# Designing a minibinder for a HicA family toxin

The target is a type II toxin-antitoxin system HicA family toxin from Chloroflexota.

Target sequence: MALPSSQEAITALTKDGFRPKGKSKRGSHQVFAKKLPNETRNVVVPLGKKEIPRGTLGSMVRQAGPEARHLIGLLK

Starting binder: MKLSEDELFDKLEEIAQTALDSDDEEVKKEGVRRIIKAAKDNGLKLPIKADTATEFLMGILIIVANYYEEKEAQ

In silico complex, binder last:
């Protein structure tokens, strides 16, 4: 089972409506956010990974929520 | 001497980024302890509910991102 790259996760999150948030000068992780009517969801994405560790990917999916169909699709 | 607000959030970000880059759970836990101490020493409350060190550290980066977004909106 292949784990997604950082770029694959970013592409999926973008399709799910997430956009980068905050300031990243030398960061190894970038926050992405999606504004909803009653909340903002935030997902922390590790950058520069050929394969995102499974535990990290699980945390990202939990942060994104069940409506993040493109991100969740990467679990397969 | 107490850190400025910018200095504190920069420090929290650096600790969290370094800890998240490690595969060593003890390194992650040490990062959590350092963040809690730095926040307490500077009067910052951290309302993070997390089941793991990774989730806590990710929560810190979200708080830092919110801080910088708010500053840029001024």
């Amino acid at each position: 089972m292949a784990l997604p790259s950082s770029q694959e996760a970013i592409t999926a999150l973008t399709k799910d409506g997430f956009r980068p948030k905050g300031k990243s000068k030398r960061g190894s992780h970038q926050v992405f956010a999606k504004k909803l009517p009653n909340e903002t969801r935030n997902v922390v994405v590790p950058l520069g990974k050929k394969e995102i560790p499974r535990g990290t990917l699980g945390s990202m999916v939990r942060q994104a929520g069940p409506e993040a169909r493109h991100l969740i699709g990467l679990l397969k | 001497m107490k850190l400025s607000e910018d200095e504190l959030f920069d420090k929290l970000e650096e600790i969290a980024q370094t800890a998240l880059d490690s595969d060593d759970e003890e390194v992650k836990k040490e990062g959590v302890r350092r963040i809690i101490k730095a926040a307490k020493d500077n009067g910052l409350k951290l309302p993070i509910k997390a089941d793991t060190a990774t989730e806590f550290l990710m929560g810190i980066l979200i708080i830092v991102a919110n801080y910088y977004e708010e500053k840029e909106a001024q």

All structures and binding effects described here are computed, not measured.

## Charged and polar positions on helices 1 and 3

The first trial pairs D21E with E55R, and the binder bearing them is predicted to engage the target far less tightly than its parent, the starting design. In the parent, Asp21 on helix 1 hydrogen-bonds to target Ser28, while Glu55 on helix 3 forms a salt bridge with target Arg62. The variant has no reliable modelled placement. Putting arginine opposite arginine plausibly turns attraction into repulsion, though the longer side chain at position 21 may share the blame. Both edits are dropped.

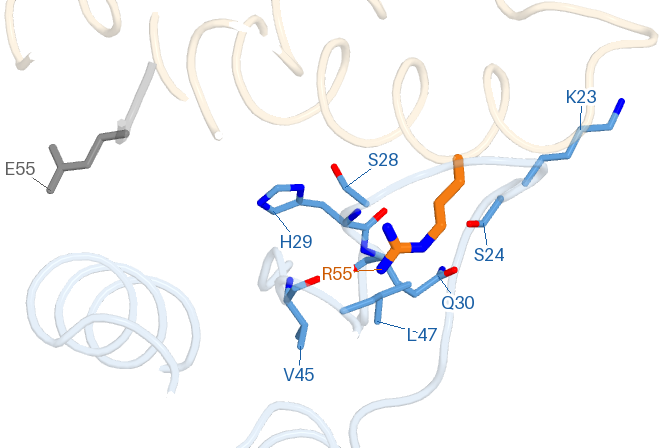
E55R laid onto the parent's pose near target Ser28, His29 and Val45, with the old side chain in gray, the new one in orange and target residues in blue. Only one of the repeated predictions is pictured each time, with dashes for its possible hydrogen bonds; the text counts only contacts that most of the models share.

E72I, on helix 3, yields a binder predicted to be about equivalent to the parent. Binder Glu72 only grazes target Lys23, and isoleucine finds no lasting partner, so little seems to be at stake here. Nearby, binder Glu69 trades its salt bridge with target Lys21 for a hydrogen bond to the backbone of target Gly22. The parent stays.

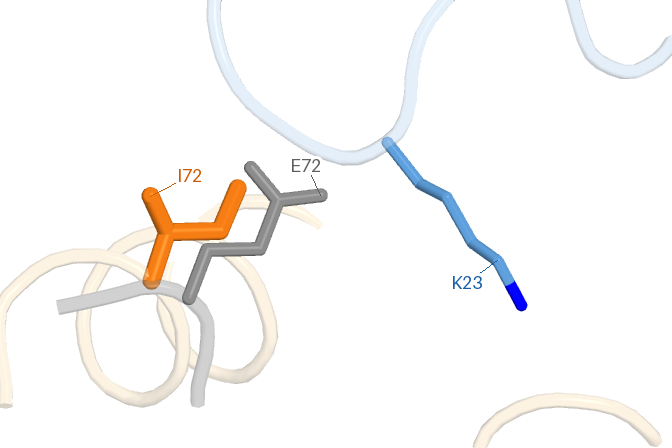
E72I beside target Lys23.

With Q17E on helix 1, the parent is outperformed in predicted binding. Binder Gln17 lies against target Gly27 and His29 and hydrogen-bonds to Ser28 and His29, whereas Glu17 rests against target Arg26. Binder Tyr68 also loses contact with target Lys23, and binder Glu69 loses its salt bridge. A negative charge may suit this lysine- and arginine-rich loop, but the contacts alone don't explain the gain. Q17E is carried forward.

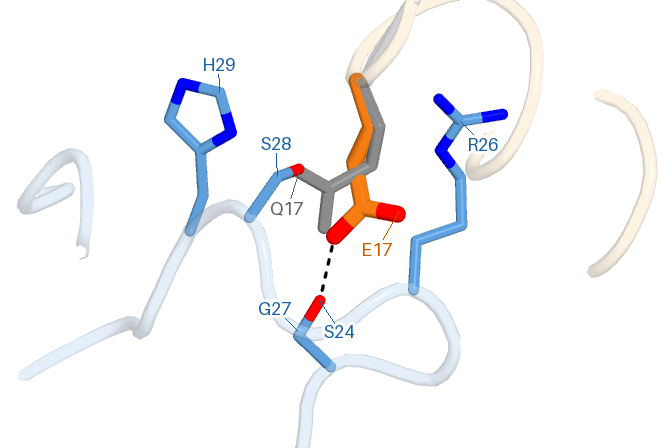
Q17E with target Arg26, Gly27, Ser28 and His29.

## Around the target's His29 and Val31

The L61Y variant is a far weaker predicted binder than the new parent. Binder Leu61, on helix 3, sits against His29 and Val44 on the target's strands. Tyrosine keeps those neighbours, reaches target Val31, and hydrogen-bonds to target Ser24 and the His29 backbone, while binder Glu17 picks up target Ser28. The added contacts don't account for the loss, though the ring may be too bulky for a spot that fits leucine. Leu61 stays.

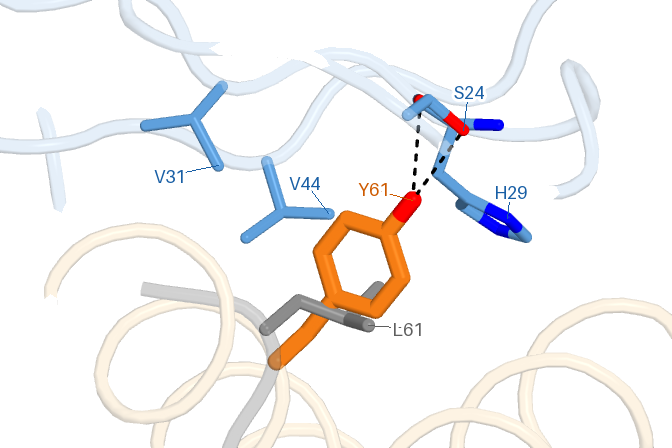
L61Y among target Ser24, His29, Val31 and Val44.

Adding A65D, a turn further along helix 3, is expected to weaken binding. Binder Ala65 touches target Val31. Aspartate keeps that contact and forms a salt bridge with target Lys21, and binder Asp21 gains one with target Lys49, but binder Ile62 loses Val31. Stripping water from a charge beside a hydrophobic valine may cost more than the salt bridges repay. The edit is dropped.

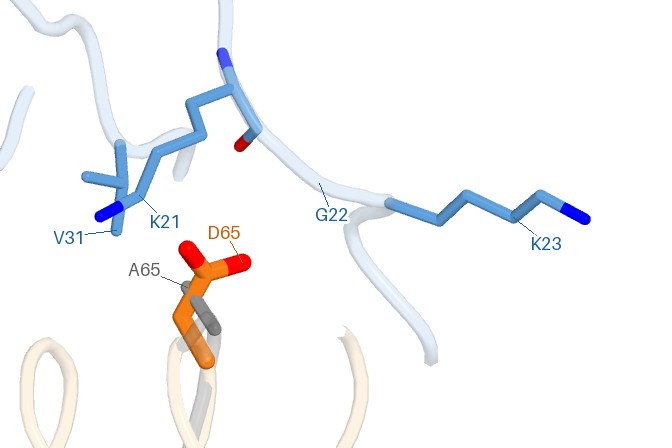
A65D with target Lys21, Gly22, Lys23 and Val31.

The binder bearing E17L is modelled to hold the target less tightly than the parent does. Binder Glu17 leans on target Arg26, while leucine settles against target His29. Leucine offers neither a charge nor side-chain hydrogen bonds, which probably makes it a poorer partner for this polar loop. Glu17 is retained.

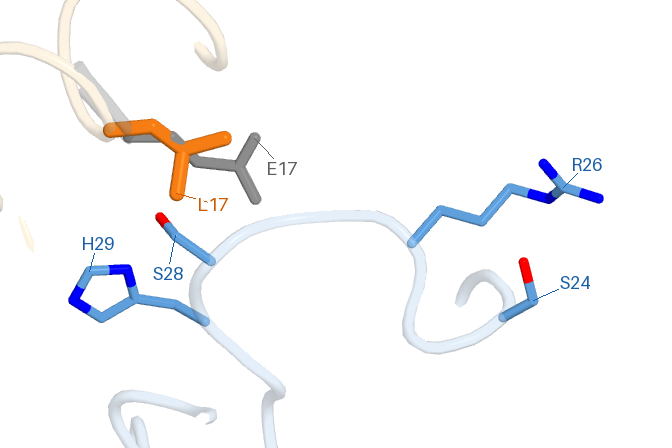
E17L near target Arg26, Ser28 and His29.

L20M and A65R, applied together, yield a looser binder in the prediction. On helix 1, binder Met20 touches target His29 just as leucine does. Binder Arg65 extends beyond alanine's contact with target Val31 to lie along Lys21, Gly22 and Lys23, hydrogen-bonding to the Lys23 backbone. A positive charge between lysines could be unfavourable, but the two edits can't be separated here. Neither is kept.

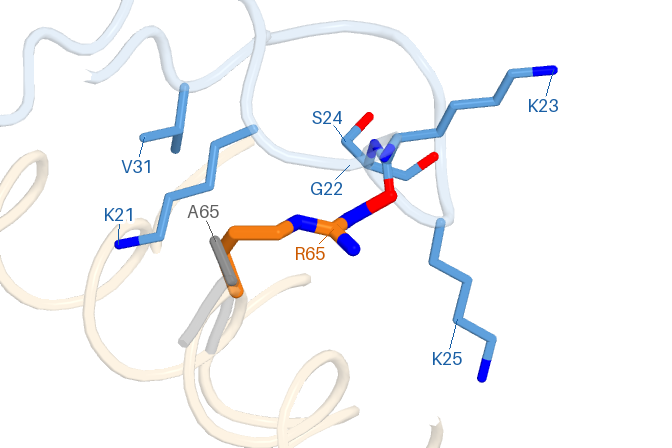
A65R alongside target Lys21, Gly22, Lys23 and Val31.

## The Val44 strand and its surroundings on the target

When I35V and M58R go in, the variant is predicted to outperform the parent. Binder position 35, on helix 2, has no lasting target contact with either side chain. On helix 3, binder Met58 rests against target Val44, Ser59 and Gln63. Arginine still lies against Val44 and Ser59, and adds hydrogen bonds to the Val44 backbone and to Gln63. Its long stem and polar tip seem suited to this mixed surface, although I35V may also contribute.

Elsewhere, binder Asp10 gains a salt bridge with target Lys23, binder Glu17 engages target Gly27 and the Ser28 backbone, and binder Glu55 loses its bridge to target Arg62. Both edits join the parent.

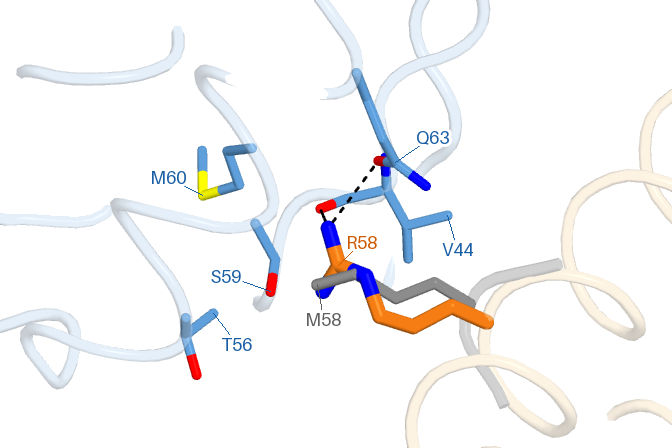
M58R with target Val44, Ser59 and Gln63.

The variant combining E17H and L61Y is computed to be a far weaker binder. In the parent, Glu17 now lies along target Gly27, Ser28 and His29, hydrogen-bonding to the backbone of Ser28 and His29. Histidine engages only Ser28. Binder Tyr61 keeps leucine's neighbours and adds a hydrogen bond to target His29, while binder Asp10 and Asp21 lose their polar links to the target. Since L61Y did badly alone, histidine's share is unclear. The parent is unchanged.

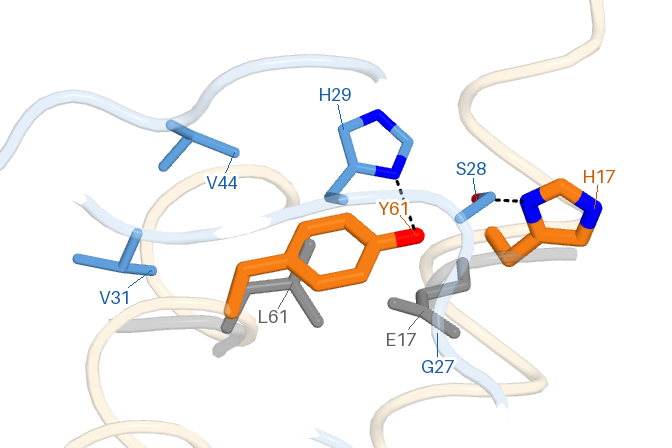
E17H and L61Y with target Gly27, Ser28, His29, Val31 and Val44.

Adding E13I and L61K is predicted to make binding much weaker. The parent's Glu13, on helix 1, forms a salt bridge with target Lys23, and its Leu61 covers target His29 and Val44. The variant can't be placed with confidence, so its contacts are unknown. Burying lysine's charge against valine is a plausible cause, as is losing the salt bridge. Both edits are discarded.

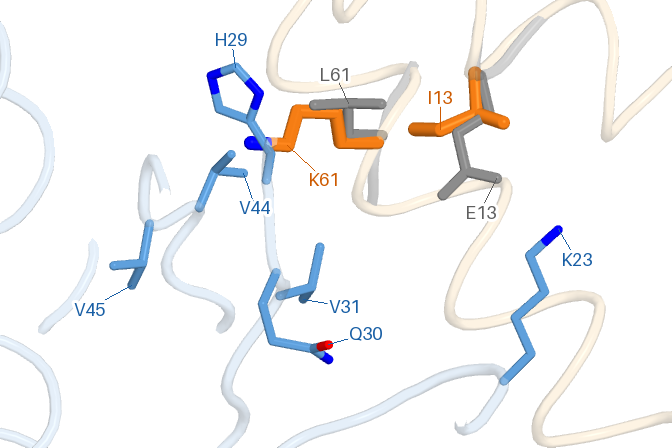
L61K and E13I laid onto the parent's pose, with target Lys23, His29 and Val44.

The binder bearing E13K and T54D is predicted to engage the target more tightly than the parent does. Binder Lys13 gives up glutamate's salt bridge with target Lys23 and instead hydrogen-bonds to the backbone of target Arg26. On helix 3, binder Thr54 has no steady partner, whereas Asp54 hydrogen-bonds to Ser59 on the target's helix. Binder Arg58 also settles against target Gln63, while binder Asp10 and Leu20 lose target Lys23 and His29, respectively. The new hydrogen bonds may secure separate parts of the interface, but neither edit can be credited alone. Both are carried forward.

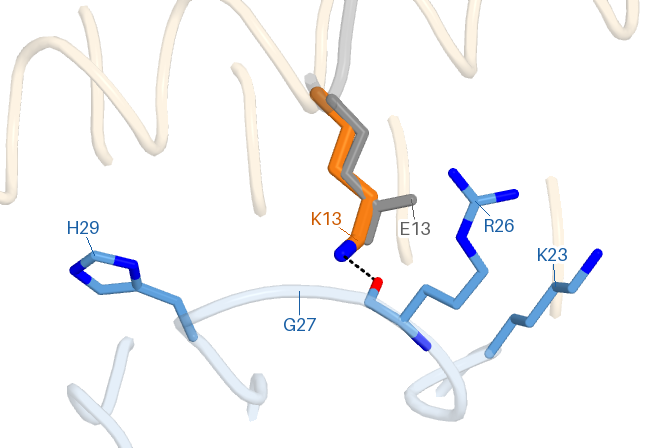
E13K near target Lys23, Arg26, Gly27 and His29.

R58Y yields a looser modelled binder than this parent. Tyrosine still touches target Val44 and Ser59, but lacks arginine's hydrogen bonds to the Val44 backbone and Gln63. Binder Asp54 also loses target Ser59, and binder Leu61 slips off Val44. This single edit suggests that arginine's flexible reach and hydrogen bonding matter beyond simply filling space. Arg58 stays.

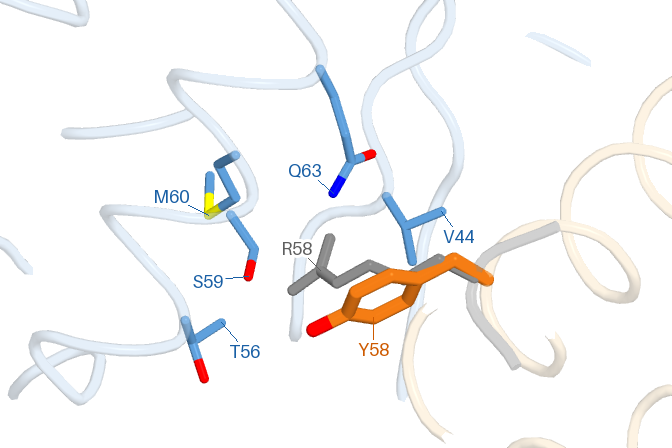
R58Y with target Val44, Ser59 and Gln63.

## Along the target loop from Lys21 to Ser28

If E17V and E69L go ahead, the parent is expected to be by far the better binder. Its Glu17 holds the backbone of target Ser28 and His29, and its Glu69 touches target Lys21 and hydrogen-bonds to the Gly22 backbone. The variant docks differently: binder Val17 brushes target Arg69 and Gly73, while binder Leu69 meets target Gly58 and Arg62. Removing polar anchors from both ends of the loop may leave too little to specify the original orientation. Neither edit is kept.

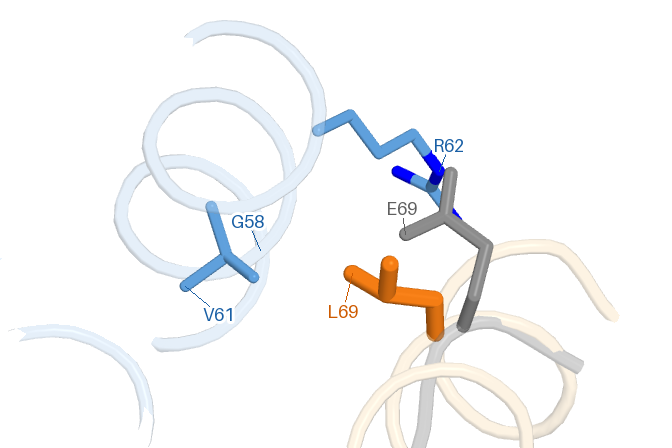
E69L with target Gly58, Val61 and Arg62, the parent laid onto the variant's pose.

The Y68F variant is a weaker predicted binder. Binder Tyr68, late in helix 3, lies against target Gly22 and Lys23. Phenylalanine makes no lasting contact, and binder Glu69 loses its hydrogen bond to the Gly22 backbone. Only a hydroxyl separates these side chains, so it may help seat the ring against the polar loop, even without a modelled hydrogen bond to the target. Tyr68 remains.

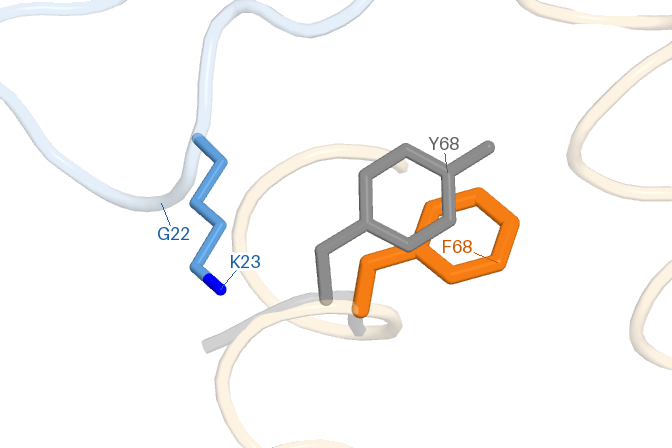
Y68F beside target Gly22 and Lys23.

Adding E17Y and E72K is expected to weaken binding greatly. Binder Tyr17 covers the same target residues as glutamate and keeps the hydrogen bond to the His29 backbone, but loses the one to Ser28. Binder Lys13 and Asp21 also lose their hydrogen bonds to the loop. Binder position 72 merely shifts from skimming target Lys23 to skimming Gly22. Disruption by the ring seems the likelier cause, though extra positive charge near the target's lysines could contribute. The parent stands.

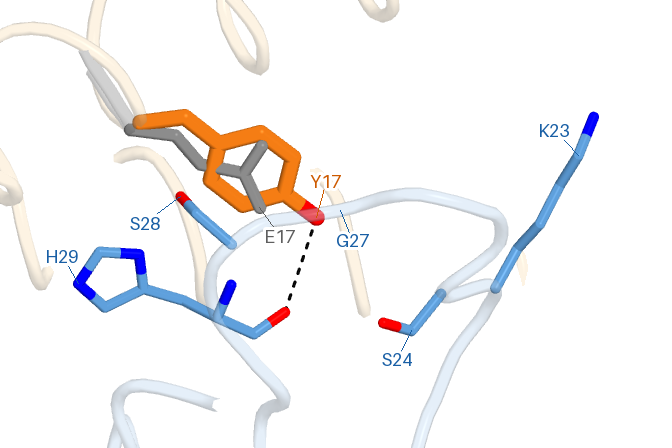
E17Y with target Gly27, Ser28 and His29.

The binder bearing E17Q and N66A is predicted to engage the target far less tightly than the parent does. The edits remove the charge from binder Glu17, which holds the loop backbone, and the amide through which binder Asn66 hydrogen-bonds to target Lys21. No dependable binding orientation emerges. The starting design docks with Gln17, which hints that losing Asn66 matters, but this trial doesn't isolate it. Both edits are dropped.

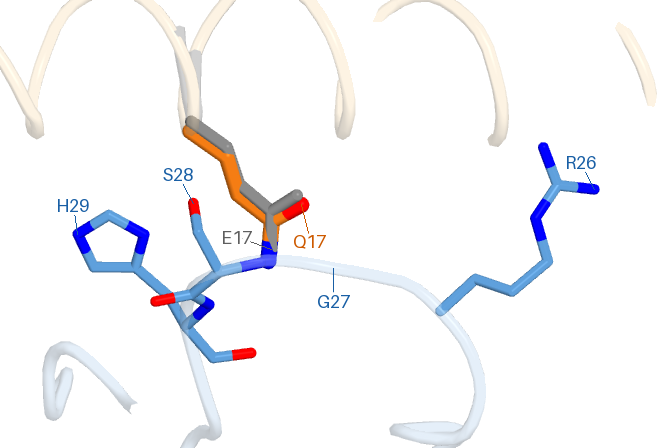
E17Q laid onto the parent's pose, with target Arg26, Gly27, Ser28 and His29.

## The interface as a whole

The best design carries E13K, Q17E, I35V, T54D and M58R. It is predicted to bind far better than the starting design, and its interface is modelled with confidence.

Final binder: MKLSEDELFDKLKEIAETALDSDDEEVKKEGVRRVIKAAKDNGLKLPIKADTADEFLRGILIIVANYYEEKEAQ

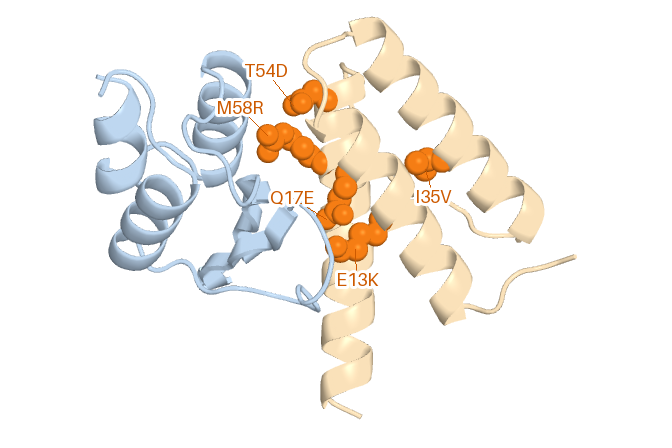
The final complex, with the target in pale blue, the binder in pale orange and side chains that differ from the start as orange spheres.

On binder helix 1, the predictions favor polar side chains that hydrogen-bond to the target from Arg26 to His29. Glu17 has the clearest support, beating both glutamine and leucine in single edits, and Lys13 and Asp21 flank it.

On binder helix 3, they favor a compact hydrophobic patch of Leu61, Ile62 and a small Ala65 over the target's strands. On one side, the binder's long, polar Arg58 reaches target Val44 and Gln63, and its Asp54 meets target Ser59. On the other, binder Asn66, Tyr68 with its hydroxyl, and Glu69 line the target from Lys21 to Lys23.

The predictions disfavor tyrosine at binder positions 58 and 61, aspartate at 65 and phenylalanine at 68. Paired edits also caution, less conclusively, against positive charge at 55, 61 or 65, rings at 17, and removing the polar groups at 66 or 69. On this target, an extra contact does not reliably improve predicted binding: the side chain's size and charge appear to need to suit the site as well.